Engineer: The target is a SpoIIAA-like protein from Pontibacter: MLLNSLEFIKVFETDYLTLRYSAKEKLIWNEWRGDIPSPQLREAMLYASNFILEQNIELILADFTCMCAPTMQDQVWIAKHTAELLQHSRLRRVANLLAQDIFRQRAIENIYEKASQTPMPCETRDFVSEEDALIWLLSD

The starting nanobody, numbered sequentially along its chain, is: QVQLVESGGALVQPGGSLRLSCAASGFDSRFGILRWYRQAPGKEREWVAGMIVSNGQTSYEDSVKGRFTISRDDARNTVYLQMNSLKPEDTAVYYCNVVGAREYWGQGTQVTVSS

Computed backbone of the complex, before any changes:
Amino acid sequence: MLLNSLEFIKVFETDYLTLRYSAKEKLIWNEWRGDIPSPQLREAMLYASNFILEQNIELILADFTCMCAPTMQDQVWIAKHTAELLQHSRLRRVANLLAQDIFRQRAIENIYEKASQTPMPCETRDFVSEEDALIWLLSD
Amino acid sequence: QVQLVESGGALVQPGGSLRLSCAASGFDSRFGILRWYRQAPGKEREWVAGMIVSNGQTSYEDSVKGRFTISRDDARNTVYLQMNSLKPEDTAVYYCNVVGAREYWGQGTQVTVSS
């Protein structure tokens, strides 16, 4: 329901990523899929980060529910390089939509506090419900 | 109609150089990601190099890093792959790939590295 009320355009699509953009909400909606090889995953994360900078994106709905977990090496690389690009961005909120088992694992391990060294201008939260993620993203 | 046409494939000796070209027609290649892939006989198609168009940032598969360079010419809507220090294992059909809101592939150009 909430996604259907937003006007999105598709700006990028491959087998492993669809990126949609709402100019009115300054929101991107990223749908990730499958077991993505390391070079393609890193390339796509950098692409999305550059789009966020160029379009002054403020909100991200990142849907990881259909993606195989990246290696720890890729997770660390992505966190570092996207933070370096986005530390001066206009981002305010990032909602990560996760499969239930991954959501539980991250809540227990508190991994984000240990991996990130570069402060980000945004608040990040994990969700299992798309509706809850959007309610939070679009709240005052 | 969108078309990508590769050219420049040839037979070369080990240590030689080639420049592949990918002429784009029917769309503006200034957006998205530009890539080269290759497929050796009996193997799956593999990614070789990519370029994020908006900022020119490039990336390369480890075995070609330092030897291959992806670039483009905006005025001609052409993507290039400069291949130096060629080795027999570089023998493959090379494919141009462009992705934005849709993904497009060329038909390929054969590169053969043999003494």

Analyst: Every structure and every effect on binding here comes from a computational model, with nothing measured.

Engineer: What does G32F+R35L+S59N do to the binder?

Analyst: In CDR1, G32 grazes the target's Y47, while R35 hydrogen-bonds to its Y16 and forms a salt bridge with its E43. S59 in CDR2 brushes E43. The design is expected to be a much weaker binder, and no reliable pose emerges. Leucine can supply neither of arginine's polar interactions, a plausible cause, though the other edits may contribute.

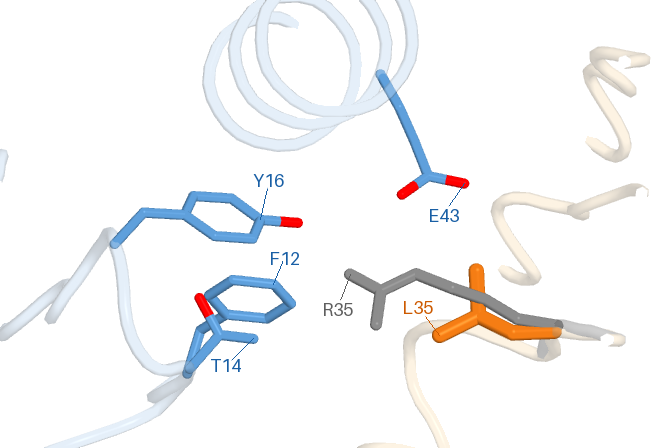
R35L near the target's F12, T14, Y16 and E43, with the old side chain gray, the new one orange and target residues blue. The close-ups each come from a single predicted structure, whose polar contacts are dashed; a bond that most other predictions lack is treated as absent in the text.

Engineer: So the start remains the reference. How about R35K+G50P?

Analyst: R35 links the target's Y16 and E43, and G50 in CDR2 lies at the edge of E43. This pair is predicted to weaken binding sharply, leaving the placement uncertain. Lysine keeps the charge but lacks arginine's broad hydrogen-bonding group, and proline could distort the binder's backbone.

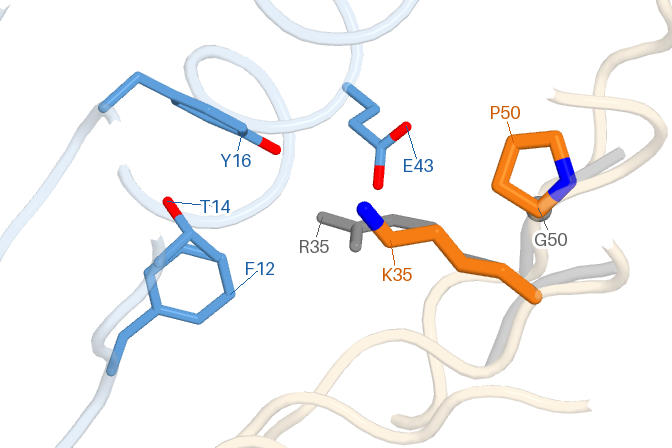
R35K+G50P with the target's F12, T14, Y16 and E43.

Engineer: And I33R+A101M?

Analyst: I33 in CDR1 rests against the target's F12, E43 and Y47. A101 in CDR3 contacts the target's V11 and shares a backbone hydrogen bond with it. The result is a far poorer predicted binder, with no dependable pose. I33 occupies a largely aromatic patch between a target strand and helix, where a long, charged side chain may fit badly.

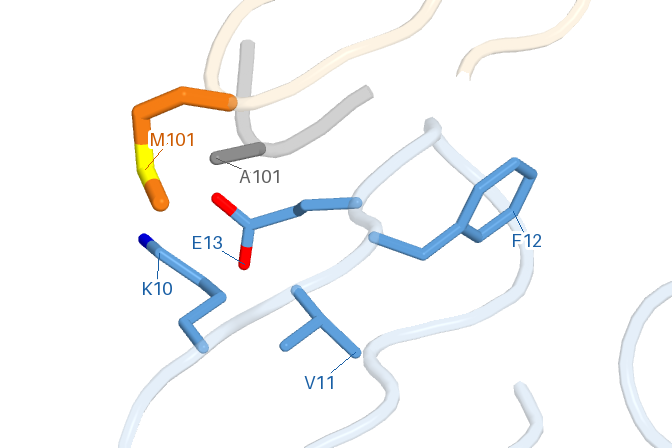
A101M beside the target's K10, V11, F12 and E13.

Engineer: What if that arginine comes in I33R+S54L+G100S?

Analyst: Besides I33's packing, this involves the hydrogen bond from S54 in CDR2 to the target's E54, and the backbone bond from G100 in CDR3 to the target's E13. It is computed to be strongly unfavorable, and the complex is unresolved. I33R recurs, which makes it suspect, but leucine also removes the hydroxyl that suits a glutamate partner.

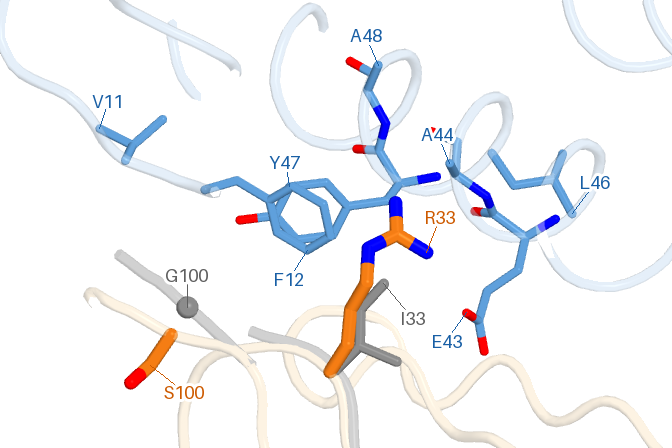
I33R+G100S among target residues including V11, F12, E43 and Y47.

Engineer: How does G50L+V99M+G100H fare?

Analyst: G50 skims the target's E43. In CDR3, V99 lies on the target's F12 and T14, and G100 bonds to the backbone of E13. The design is expected to be a far weaker binder, without a trustworthy pose. All these side chains grow, so crowding could keep CDR3 from lying along the target's strand.

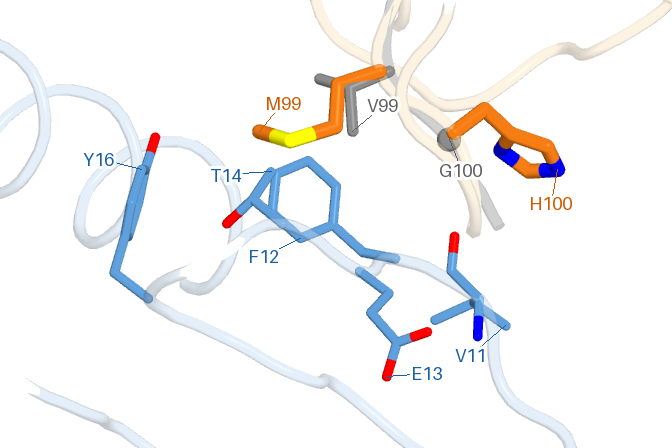
V99M+G100H along the target's V11 to T14 and Y16.

Engineer: What about R35K+V99M+A101N?

Analyst: R35 holds the target's Y16 and E43, V99 covers F12 and T14, and A101 pairs with V11. A large weakening of binding is predicted, and the model cannot place the binder with confidence. The helix salt bridge and the strand packing may both be disturbed, so no single cause stands out.

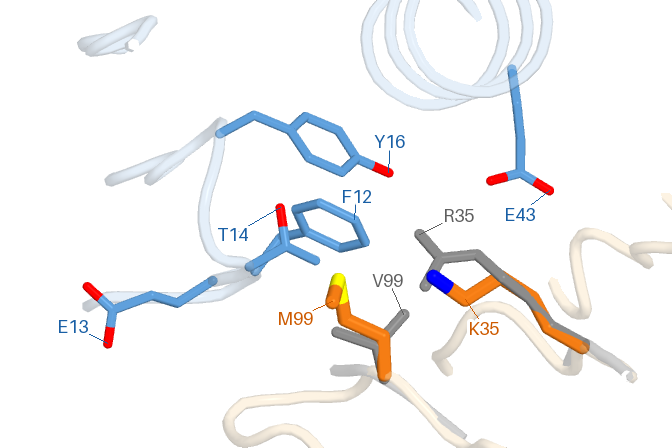
V99M+R35K facing the target's F12, E13, T14, Y16 and E43.

Engineer: What happens with I52R+N55S+G100I?

Analyst: In CDR2, I52 leans on L46 and Y47 of the target's helix, and N55 hydrogen-bonds to its N50. G100 meets the backbone of the target's E13. This is a much poorer predicted binder, with no settled pose. Arginine puts charge on a hydrophobic patch, serine may fall short of N50, and branched isoleucine may hinder backbone pairing.

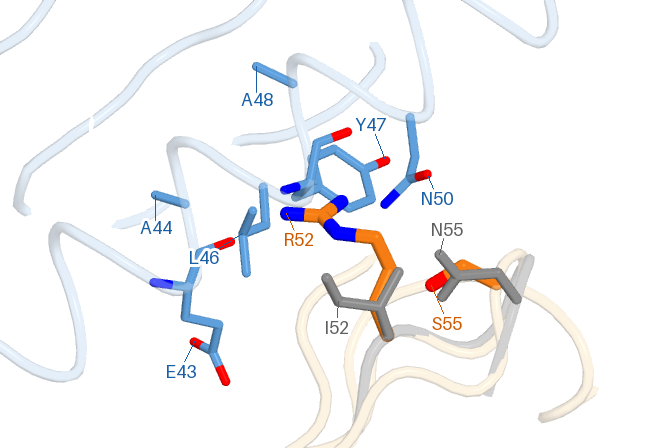
I52R+N55S by target residues including E43, L46, Y47 and N50.

Engineer: And G32K+R35K?

Analyst: G32 has only a glancing contact with the target's Y47, whereas R35 engages Y16 and E43. The edits are computed to be highly unfavorable, and the binding mode is unclear. R35K has now fared badly with different companions, suggesting that positive charge alone is insufficient, although it never appears by itself.

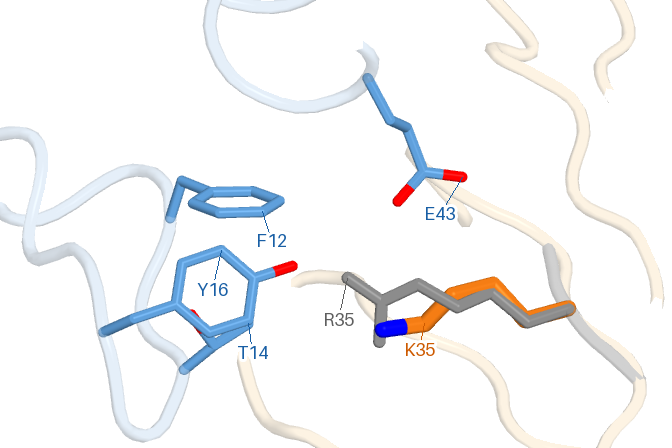
R35K with the target's F12, T14, Y16 and E43.

Engineer: What does I52F+R102K give?

Analyst: I52 contacts the target's L46 and Y47, and R102 in CDR3 has no consistent partner. The pair is predicted to strengthen binding greatly and becomes the reference. F52 keeps those helix contacts and extends to the target's E43 and N50, while K102 just brushes E13. The binder's framework W47 also gains a hydrogen bond to E43. A broad aromatic ring probably covers the helix more fully, though its effect is not separated from that of R102K.

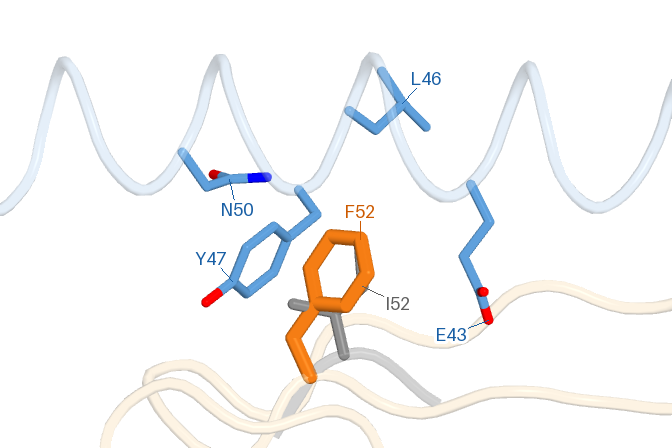
I52F against the target's E43, L46, Y47 and N50.

Engineer: From that reference, what about F31D+I33T+F52R?

Analyst: F31 in CDR1 nestles against the target's F51 and Q55 and makes a backbone hydrogen bond to Y47. I33 and F52 share the target's E43 and Y47, among other contacts. The design is expected to be a much weaker binder, and its pose is unreliable. Swapping these hydrophobic side chains for polar ones likely strips away much of the packing.

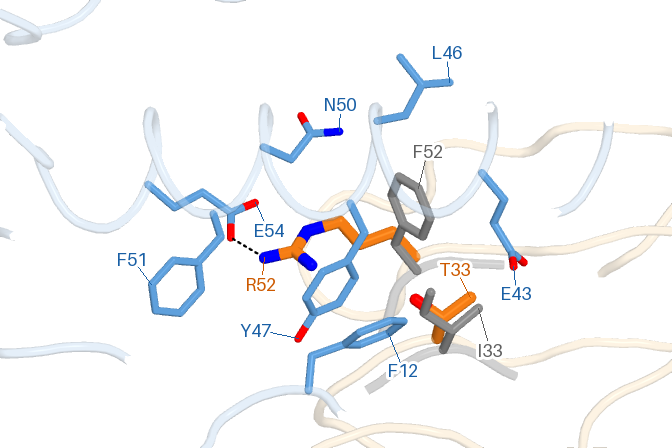
F52R+I33T with target residues including F12, E43, L46, Y47 and F51.

Engineer: How about N55G+G100Q?

Analyst: In the reference, the binder's N55 hydrogen-bonds to the target's N50 and E54, and G100 to the backbone of E13. Binding is predicted to weaken greatly, with no credible pose. Glycine cannot replace asparagine's amide, and position 100 may need glycine's small size or backbone freedom.

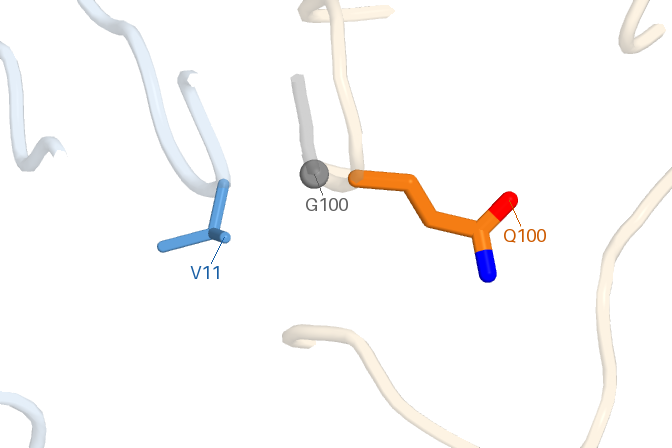
G100Q near the target's V11.

Engineer: What comes of R35T+E103L?

Analyst: R35 bridges to the target's E43 and bonds to Y16, while E103 in CDR3 sits near the like-charged D15 of the target. This gives a far poorer predicted binder that cannot be confidently positioned. Threonine is short and neutral, so losing arginine's interactions may outweigh any relief of charge repulsion.

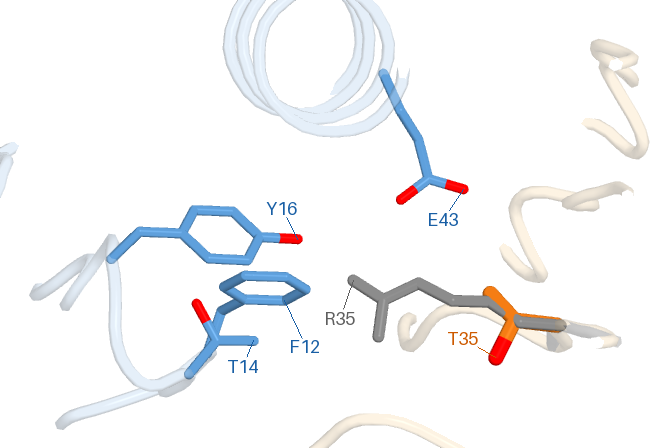
R35T with the target's F12, T14, Y16 and E43.

Engineer: And I33K+N55T+G100N?

Analyst: I33 sits on the target's F12, E43 and Y47, N55 bonds to N50 and E54, and G100 pairs with E13. The combination is computed to be very unfavorable, yielding no firm pose. Lysine might seem a match for E43, but the neighboring rings probably prefer a hydrophobic partner. The other edits could also disrupt hydrogen bonds.

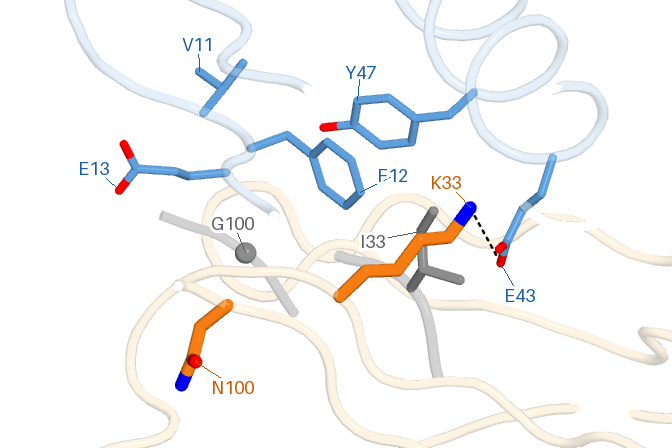
I33K+G100N beside the target's V11, F12, E13, E43 and Y47.

Engineer: What does G32D+R35G+S54G do?

Analyst: G32 lightly meets the target's Y47, R35 engages Y16 and E43, and S54 bonds to E54. It is expected to be a far weaker binder. The nanobody takes a different pose, with D32 grazing the target's N50, F51 and E54, and neither new glycine holding a steady contact. The lost polar side chains may have helped fix the original orientation.

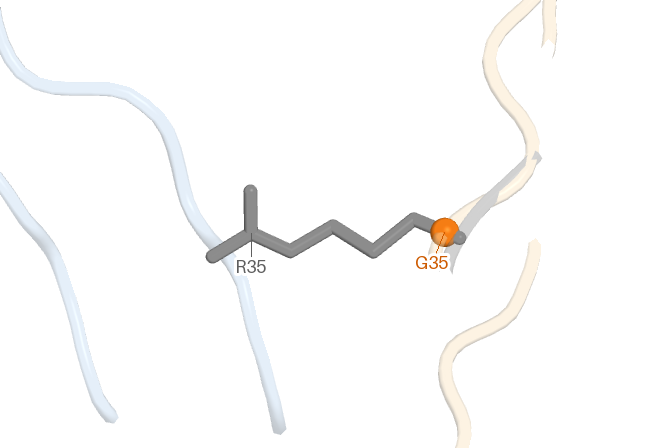
R35G, with no target residue close enough to be drawn.

Engineer: What about Q57I+S59H+A101P?

Analyst: In CDR2, Q57 hydrogen-bonds to the target's N50, and S59 skims E43. A101 has its backbone bond to the target's V11. This design is a better predicted binder and becomes the reference. I57 only brushes N50, H59 now rests on the target's L46, and P101 packs against V11 without the backbone bond. Added packing, and perhaps a stiffer CDR3, may more than offset the lost hydrogen bonds, though no edit can be credited individually.

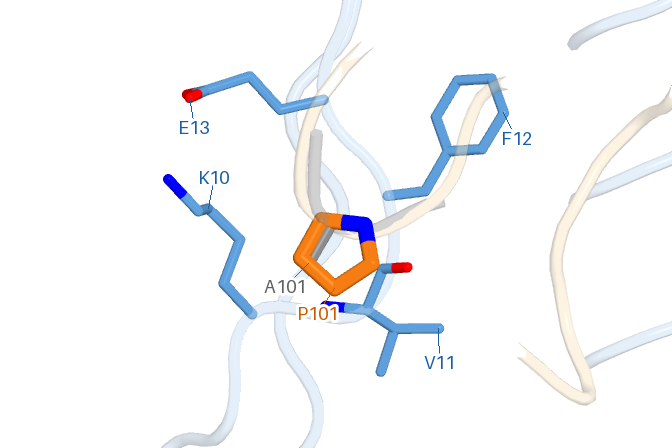
A101P alongside the target's K10, V11, F12 and E13.

Engineer: With those carried forward, how does I33L+S54K fare?

Analyst: I33 touches the target's F12, E43 and Y47, and S54 hydrogen-bonds to E54. These edits are predicted to weaken binding substantially. L33 retains F12 and E43 but loses Y47, and K54 lies against E54 without a hydrogen bond or salt bridge. The binder's W47 gains packing on the target's E43, but F52 leaves N50 and N55 loses its bond to E54. The fit along the helix seems to depend on exact shape, beyond hydrophobicity or complementary charge.

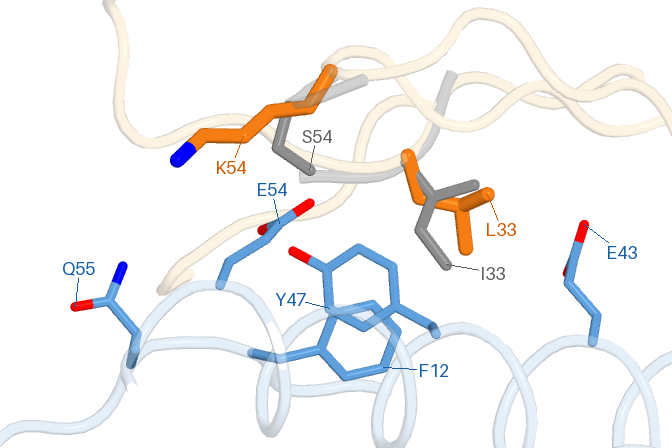
I33L+S54K with the target's F12, E43, Y47, E54 and Q55.

Engineer: And F31Y+R35Q+V99I?

Analyst: F31 contacts the target's V11, F51 and Q55, with a backbone bond to Y47. R35 packs and pairs with E43 and bonds to Y16, and V99 lies on F12 and T14. The design is computed to be strongly unfavorable, with no convincing pose. Glutamine cannot form the salt bridge, which fits the other R35 results, although the extra bulk at 31 and 99 could matter too.

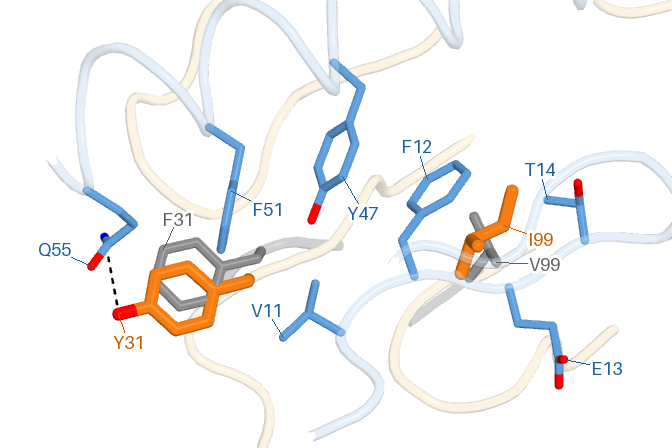
F31Y+V99I among target residues including V11, F12, T14, Y47 and F51.

Engineer: Which design is best overall?

Analyst: The one carrying I52F+Q57I+S59H+A101P+R102K. It is expected to be a much stronger binder than the start, and its interface is modelled with confidence. Its sequence is: QVQLVESGGALVQPGGSLRLSCAASGFDSRFGILRWYRQAPGKEREWVAGMFVSNGITHYEDSVKGRFTISRDDARNTVYLQMNSLKPEDTAVYYCNVVGPKEYWGQGTQVTVSS

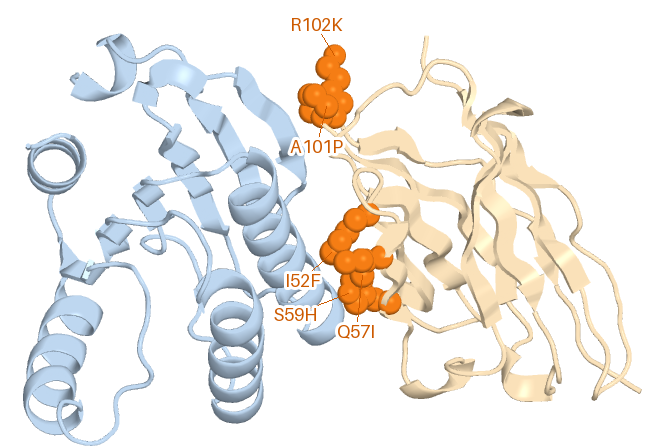
The whole final complex, with the target pale blue, the binder pale orange and side chains that differ from the start as orange spheres.

Engineer: What does this target want from a binder?

Analyst: The predictions favor hydrophobic cover across its strand and helix, supported by precise polar contacts. On the binder, that means phenylalanine at 31 against the target's V11 and F51, isoleucine at 33 between F12 and Y47, and phenylalanine at 52 over L46 and Y47, with H59 also reaching L46. Arginine at 35 serves the target's E43 and Y16, while the binder's small polar S54 and N55 hydrogen-bond to E54, with N55 also reaching N50. In CDR3, compact V99, G100 and P101 follow the target's strand from V11 to T14.

The predictions argue against replacing the binder's R35, even with lysine, putting charge at 33 or 52, reshaping I33, or enlarging V99 or G100. Since edits always come in groups, these preferences are inferences from recurring patterns and modelled contacts.